The binder covered a largely nonpolar stretch of β-strands, together with the loops on either side, on a Zn-ribbon domain-containing OB-fold protein from Bacillales. Every structure here was predicted and every binding outcome inferred from those predictions, with nothing measured.

Target sequence: MEALKILPTPTIETQIFWDACQQEKLLVQQCKECEHVQFYPRLMCTNCSSREVGWIESSGFAKVVTYTIVHRPILPAYQKEAPYILAVVQLEEGPTMMTNIVNCNHDSIKCGLQVKVLFQDWEKGFLVPVFEPI

Starting minibinder, 94 residues: ASISEIIEALGQGFLYGIRPNDLERYIEYLEELFEEARRQPFDPRALAIFLEVAIDHVEAQYPLGNRQVRRLLRLLRRFLRELREEIERQRRRA

Here is the predicted structure of the unmutated complex.
């Protein structure tokens, strides 16, 4: 019996984000009052507490802030993909996010590496954002 | 428990979401990993960055009125504080 990856369960706050991922678009939030950009979807701006938060499309360009190479994944569904790169990236628009780096020689991964988003089918056509070297 | 295992556990919980009924077991698992990590040499800097992002995610995406969510945040914040203290100790020795 083969283990399956656990797919995200969209919430009210994240539904717009995940719907956009299925169209290969990475959304971030921008406050309409103070223009602060944030990644993890919220009902309020983390800078000024305004509820006037909108969605904008990210360019998808980012840089690696930190990373680790996972040799012994906890989840059975990821054991065949090991070793893989788990990273925090900083989007061009400012916010950070946790993600995977793919299509990258493990000798080439470094802090500051320039990367761009791509959308990867994790199960049954569900697209998830990951990043690859430019 | 290696740093990589802790970071993967954080990635598991926050890239894909944890169902509320699983949260207590997830917290207990993280507690075990953090305790094991304290016994091993490690570079705390990368883990601290991952924890900062994880805390931001929990604050954004989980209901803070939930007792187990608050318990998770306390655990993550306590470990981050310990990592920051270790980073400062390493800085003073350099």
């Amino acid at each position: 019996m083969e283990a399956l990856k656990i797919l995200p369960t969209p919430t009210i706050e994240t539904q717009i984000f995940w719907d956009a991922c299925q169209q290969e678009k990475l959304l971030v939030q921008q406050c309409k009052e103070c223009e602060h950009v944030q990644f993890y979807p919220r009902l309020m701006c983390t800078n000024c507490s305004s509820r006037e938060v909108g969605w904008i499309e990210s360019s998808g360009f980012a840089k690696v802030v930190t990373y680790t190479i996972v040799h012994r994944p906890i989840l059975p569904a990821y054991q065949k993909e090991a070793p893989y790169i788990l990273a925090v990236v900083q989007l061009e628009e400012g916010p950070t996010m946790m993600t995977n780096i793919v299509n990258c020689n493990h000798d080439s991964i470094k802090c500051g590496l320039q990367v761009k988003v791509l959308f990867q089918d994790w199960e049954k056509g569900f697209l998830v954002p990951v990043f690859e070297p430019i | 428990a290696s740093i990589s295992e802790i970071i993967e556990a954080l990635g598991q919980g926050f890239l894909y979401g944890i169902r509320p009924n699983d949260l207590e077991r997830y917290i207990e698992y993280l507690e075990e990993l953090f305790e094991e990590a304290r016994r091993q040499p490690f570079d705390p800097r990368a883990l601290a960055i991952f924890l900062e992002v994880a805390i931001d995610h929990v604050e954004a995406q989980y209901p803070l009125g939930n007792r187990q969510v608050r318990r998770l945040l306390r655990l993550l914040r306590r470990f981050l504080r310990e990592l920051r203290e270790e980073i400062e100790r390493q800085r003073r020795r350099a």

The binder's third helix lay across target strand residues Thr66, Val88 and Met98 and reached the loop bearing Tyr40 and Arg42. Its first helix met Thr68 and Leu86 on the strands and Ile74 and Leu75 in another target loop. Each mutant was made from, and compared with, the reference: the best design so far, initially the starting one.

Threonine in place of Phe50 greatly decreased predicted affinity. From the third helix, the phenyl ring had nestled among target Thr66, Tyr67, Leu86, Ala87, Val88 and Met98, whereas the mutant could not be placed reliably on the target. A small, polar side chain probably left this broad patch unfilled.

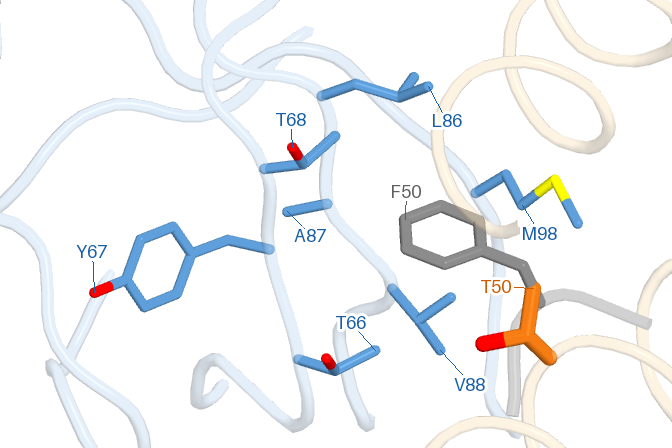
Threonine (orange) in place of Phe50 (gray), with target residues including Thr66, Leu86, Val88 and Met98 in blue. In every panel, a dashed line is a polar contact in that particular model; only those that persist from model to model count as bonds in the text.

With tryptophan in place of Glu8, the design ranked far worse. This first-helix glutamate had rested against target Ile74 and hydrogen-bonded to Tyr84. No dependable pose emerged for the mutant, so the cause could only be inferred: an indole could not accept hydrogen bonds as a carboxylate did, and may have been too bulky.

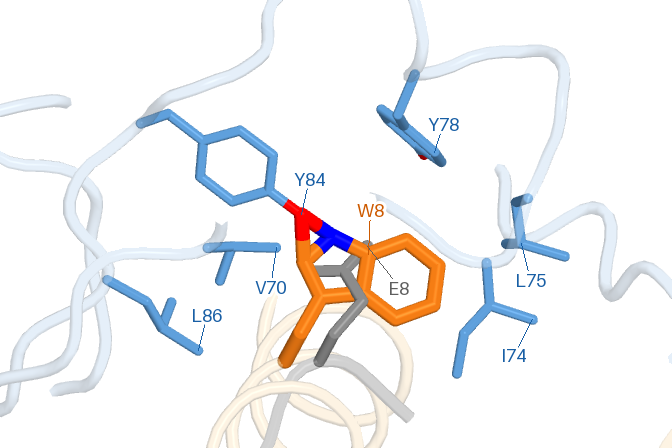
Tryptophan in place of Glu8, near target Val70, Ile74, Leu75 and Tyr84.

Methionine in place of Val53 was computed to be highly unfavorable. The valine, one turn along from binder Phe50, had fitted against target Tyr40, Val88, Met97 and Met98. The mutant's binding mode was uncertain, perhaps because a longer side chain kept the helix from settling onto the strands.

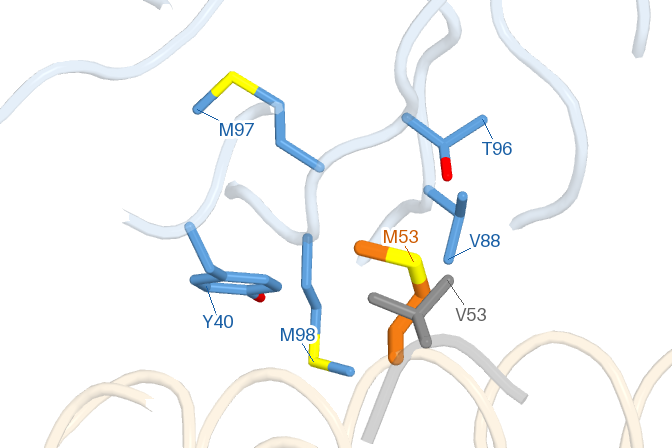
Methionine in place of Val53, with target Tyr40, Val88, Thr96, Met97 and Met98.

A mutant with tryptophan in place of Ser2 was a much poorer predicted binder. The serine, in the loop preceding the first helix, had no consistent contact with the target, yet the mutant lacked a convincing pose. Lost contacts could not account for this.

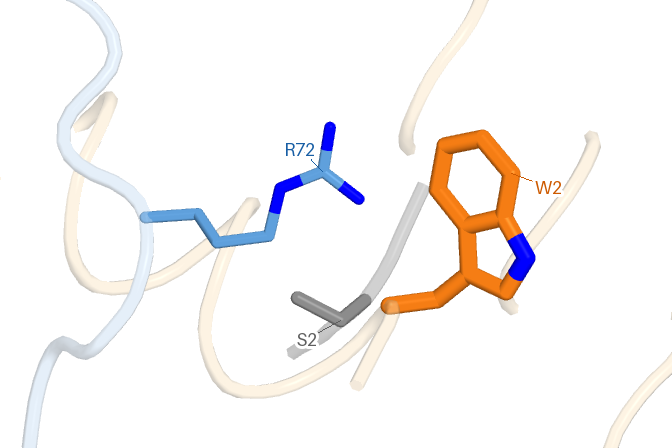
Tryptophan in place of Ser2, with target Arg72.

Arginine in place of Asp56 left predicted affinity about the same and was not kept. In the third helix, the aspartate had leaned on target Tyr40 and formed a salt bridge and a backbone hydrogen bond with Arg42. Arginine stayed against Tyr40 but hydrogen-bonded to target Thr96 and the backbone of Phe39, while binder Ala60 lost touch with Arg42. The new bonds may have offset the lost ones.

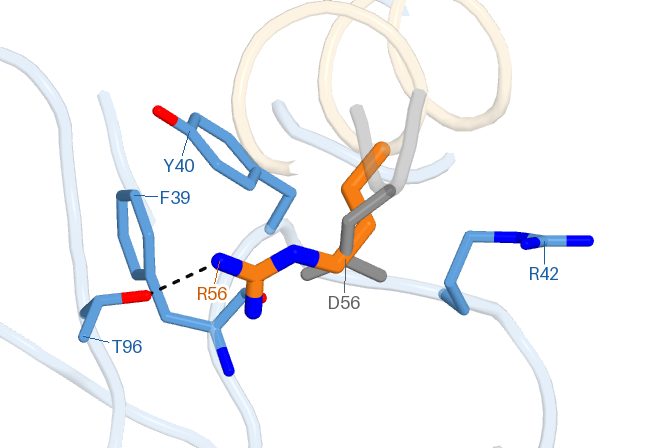
Arginine in place of Asp56, among target Phe39, Tyr40, Arg42 and Thr96.

Tyrosine in place of Ser2, together with phenylalanine in place of Tyr16, was predicted to diminish binding. Position 2 still made no lasting contact. In the first helix, Phe16 remained against target Tyr78 and Trp122 and also reached Ile6, but the hydrogen bond to Tyr78 was gone. Removing the hydroxyl may have been the cost, though the two mutations were not separated.

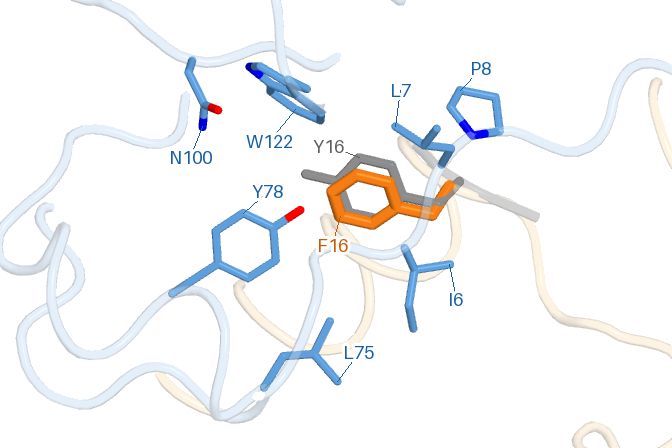
Phenylalanine in place of Tyr16, with target residues including Ile6, Tyr78 and Trp122.

Predicted affinity decreased with valine in place of Asp56. Valine only grazed target Phe39, Tyr40 and Arg42, and binder Val53 also came away from Tyr40. Unlike arginine, it gave up the salt bridge without forming other polar bonds, suggesting that the position needed a polar side chain more than a particular charge.

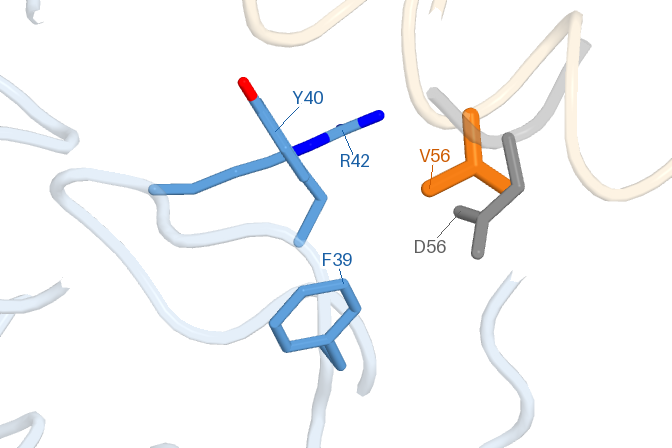
Valine in place of Asp56, beside target Phe39, Tyr40 and Arg42.

Tryptophan in place of Ala54 ranked far worse. The alanine had just brushed target Met98 from the third helix, and the indole found no stable partner on the target. Meanwhile binder Leu15 lost Met98, and binder Phe14 came against Met98 and Tyr40. The added bulk seemed to have disturbed how the binder's helices sat together.

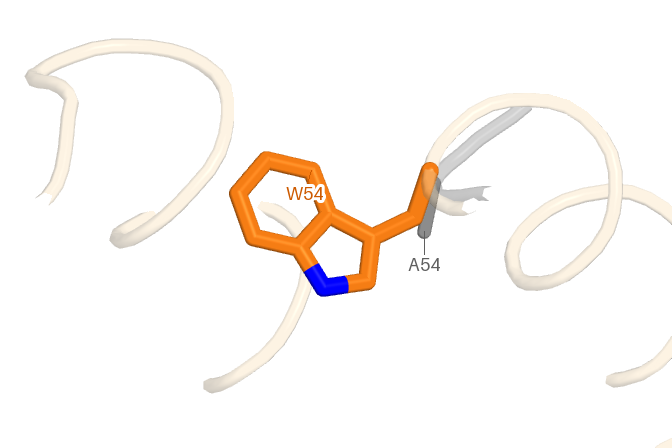
Tryptophan in place of Ala54, with no target residue near enough to be drawn.

Phenylalanine in place of His57 was predicted to boost binding greatly, and this mutant became the reference. Both rings lay against target Tyr40 from the third helix, but the less polar phenyl ring was plausibly cheaper to bury there. Elsewhere, binder Glu8 gained contact with target Pro73 and a hydrogen bond to the backbone of Ile74. Binder Tyr29 left Ile74, and Asp56 lost its backbone hydrogen bond to target Arg42.

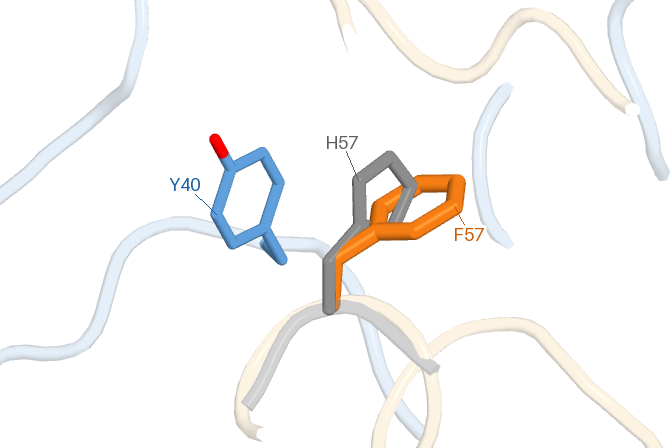
Phenylalanine in place of His57, next to target Tyr40.

Combining threonine in place of Ser4 with arginine in place of Tyr16 was computed to be unfavorable. Either residue at position 4 only skimmed target Thr68 and Ile69. In the new reference, Tyr16 was modelled among target Trp18, Thr99, Trp122, Val128 and Pro129, hydrogen-bonded to Thr99 and the Pro129 backbone. Arginine lay against Tyr78 and Trp122 without those bonds. A charge may have suited these surroundings poorly, although neither mutation was tested alone.

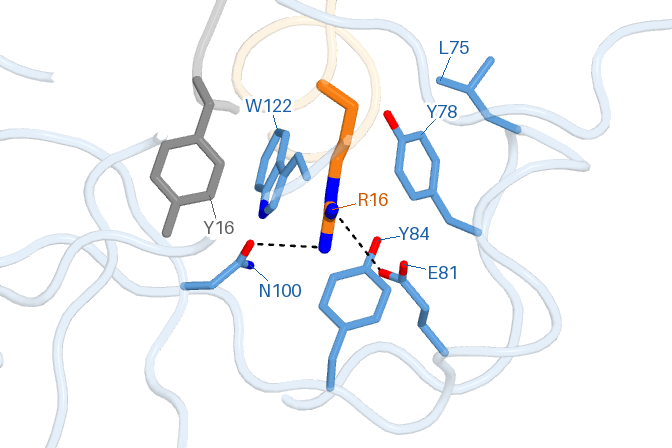
Arginine in place of Tyr16, with the old binder laid onto the new pose, near target Tyr78, Asn100 and Trp122.

Phenylalanine in place of Gln12 and isoleucine in place of Phe50 together gave a much poorer predicted binder. Position 12, in the first helix, traded target Leu75 for Trp122 and Val128. Of the patch that Phe50 had covered, isoleucine retained only Thr66. That loss was a likely cause, but this pair alone could not establish it.

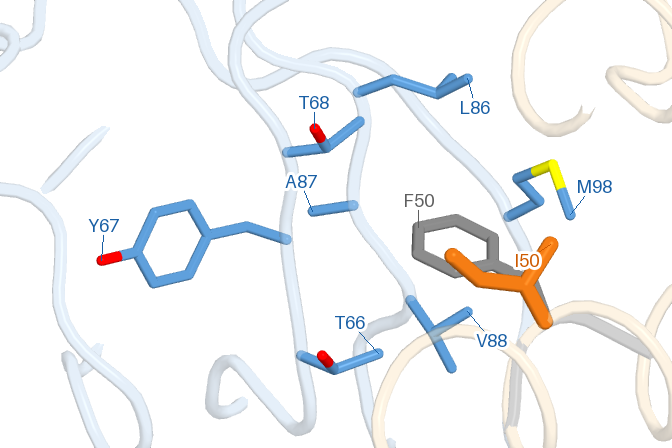
Isoleucine in place of Phe50 in the double mutant, with target Thr66, Leu86, Val88 and Met98.

Arginine in place of Glu5 was computed to be roughly neutral, and the reference stood. This first-helix position exchanged a glancing contact with target Ile74 for an equally faint one with Arg72. It apparently sat too far out on the rim for its charge to matter much.

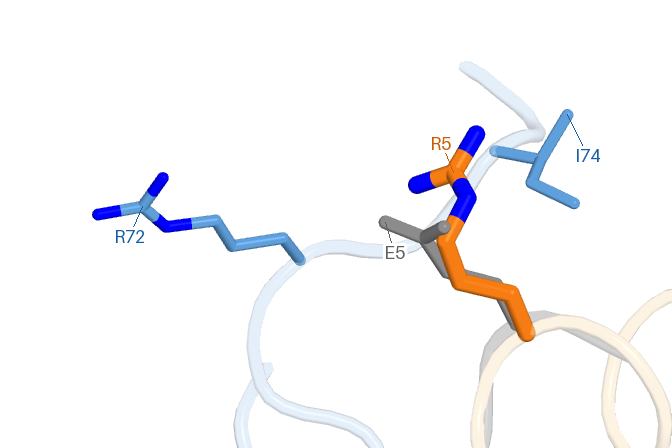
Arginine in place of Glu5, near target Arg72 and Ile74.

On its own, isoleucine in place of Phe50 sharply decreased predicted affinity. It touched target Thr66 and Met98 but no longer Tyr67, Leu86, Ala87 or Val88. The mutation was therefore damaging even with binder Gln12 intact. Hydrophobicity alone seemed insufficient, since a branched aliphatic side chain lacked the ring's reach and flat face.

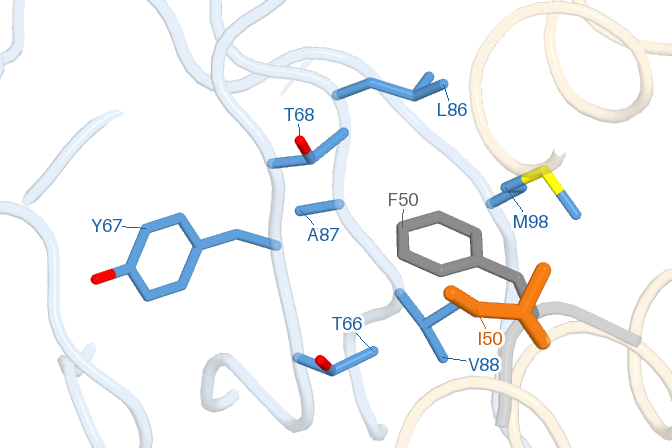
Isoleucine alone in place of Phe50, with target residues including Thr66, Tyr67, Val88 and Met98.

The design with tyrosine in place of Phe57 ranked worse. Its ring still met target Tyr40, so the contacts offered no direct explanation. As with histidine, a polar group may have been costly to shield from water at this spot.

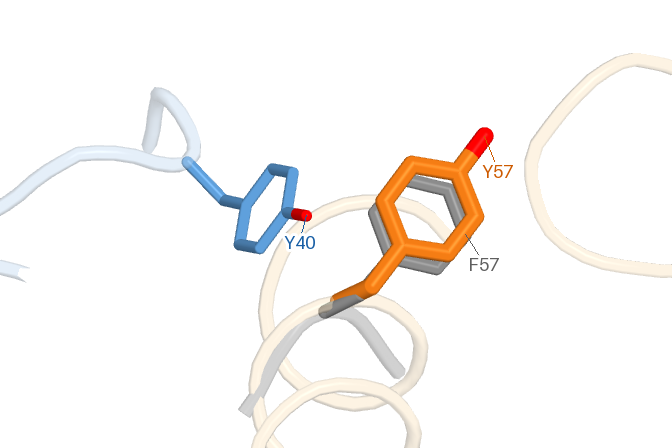
Tyrosine in place of Phe57, next to target Tyr40.

Leucine in place of Phe57 was predicted to diminish binding. Contact with target Tyr40 persisted, and binder Asp56 regained its backbone hydrogen bond to Arg42. Taken with histidine and tyrosine, this suggested that Tyr40 was best matched by a side chain both aromatic and wholly nonpolar.

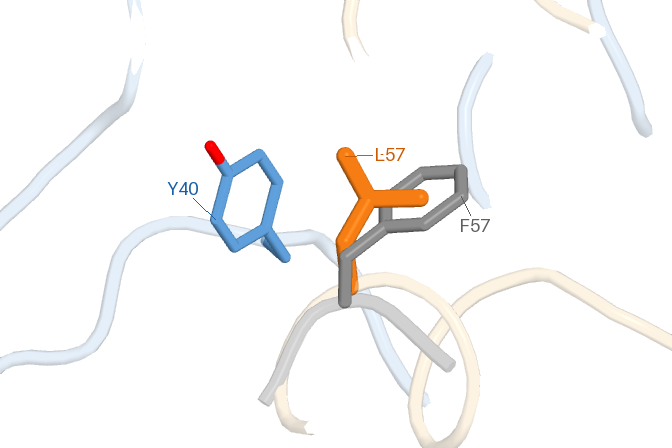
Leucine in place of Phe57, beside target Tyr40.

Leucines in place of both Ile7 and Phe50 were computed to be highly unfavorable. Binder Ile7 had sat on target Thr68 and Leu86, adjoining the patch under Phe50, and the mutant had no trustworthy placement. The result fitted the other losses of the Phe50 ring, though the share due to position 7 remained unknown.

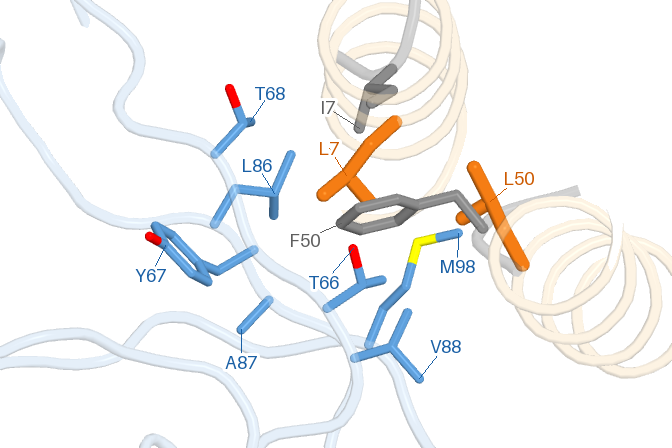
Leucines in place of Ile7 and Phe50, with target Thr66, Thr68, Leu86 and Met98.

Predicted affinity increased with tyrosine in place of Ala9, and the mutant became the reference. Alanine had made no regular contact, whereas the tyrosine reached from the first helix to target Ile74 and Leu75, probably covering exposed nonpolar surface. Binder Glu5 also settled against target Arg72 and Ile74, and Glu8 swapped its hydrogen bond to Tyr84 for one to the Leu75 backbone.

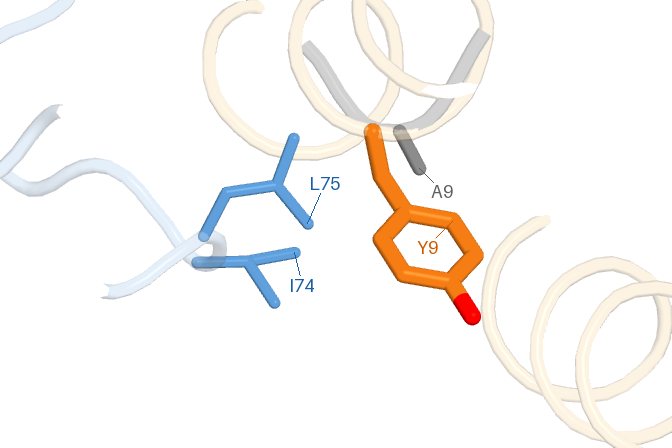
Tyrosine in place of Ala9, with target Ile74 and Leu75.

Valine in place of Phe14 and arginine in place of Leu15 together made a better predicted binder, and both were kept. Neither residue at position 14 held a contact with the target. Arg15 lay against target Met98 as leucine had, presumably through its aliphatic stem. Binder Gln12 shifted from target Leu75 to Leu86, and Asp56 gained contact with Tyr40. The first helix may have reseated itself, but neither mutation could be credited alone.

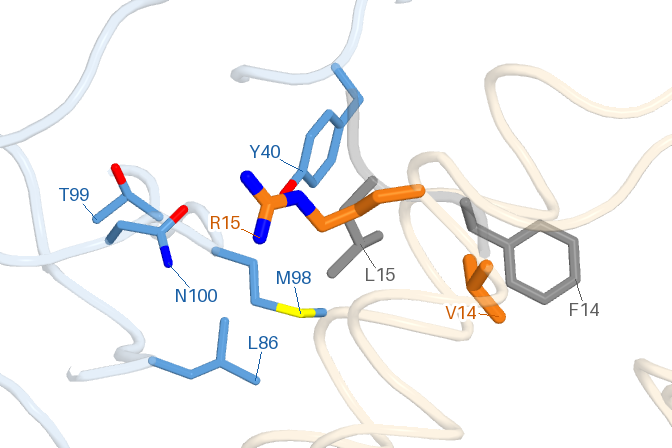
Valine in place of Phe14 and arginine in place of Leu15, with target Tyr40, Leu86, Met98 and Asn100.

That mutant was the best design overall, carrying Tyr9, Val14, Arg15 and Phe57. It ranked far better than the starting design, and its interface was predicted with confidence.

Final sequence: ASISEIIEYLGQGVRYGIRPNDLERYIEYLEELFEEARRQPFDPRALAIFLEVAIDFVEAQYPLGNRQVRRLLRLLRRFLRELREEIERQRRRA

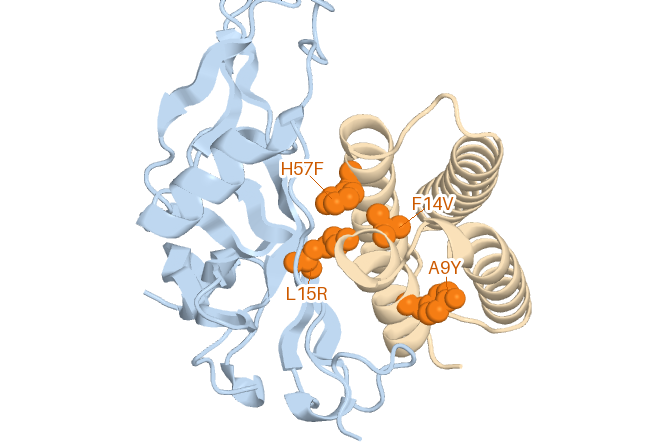
The final complex, with the target in pale blue, the binder in pale orange and side chains that differ from the start as orange spheres.

The predictions favored a binder whose third helix laid a closely fitted nonpolar face on the target's strands and Tyr40. Phenylalanine was the best residue tried at position 50, over target Leu86, Val88 and Met98, and at position 57, against Tyr40. Between them, compact Val53 and small Ala54 were preferred to the larger residues tried. Position 56, near target Arg42, accepted a polar side chain of either charge.

On the first helix, the predictions favored engaging the target's Ile74 and Leu75 loop, with Glu8 bonding to its backbone and Tyr9 covering its nonpolar surface. Val14 and Arg15 were supported only as a pair, and keeping Tyr16 only by double mutants. The changes to avoid were removing the ring at position 50, putting a polar ring or leucine at 57, using valine at 56, and adding bulk with methionine at 53 or tryptophan at 2, 8 or 54.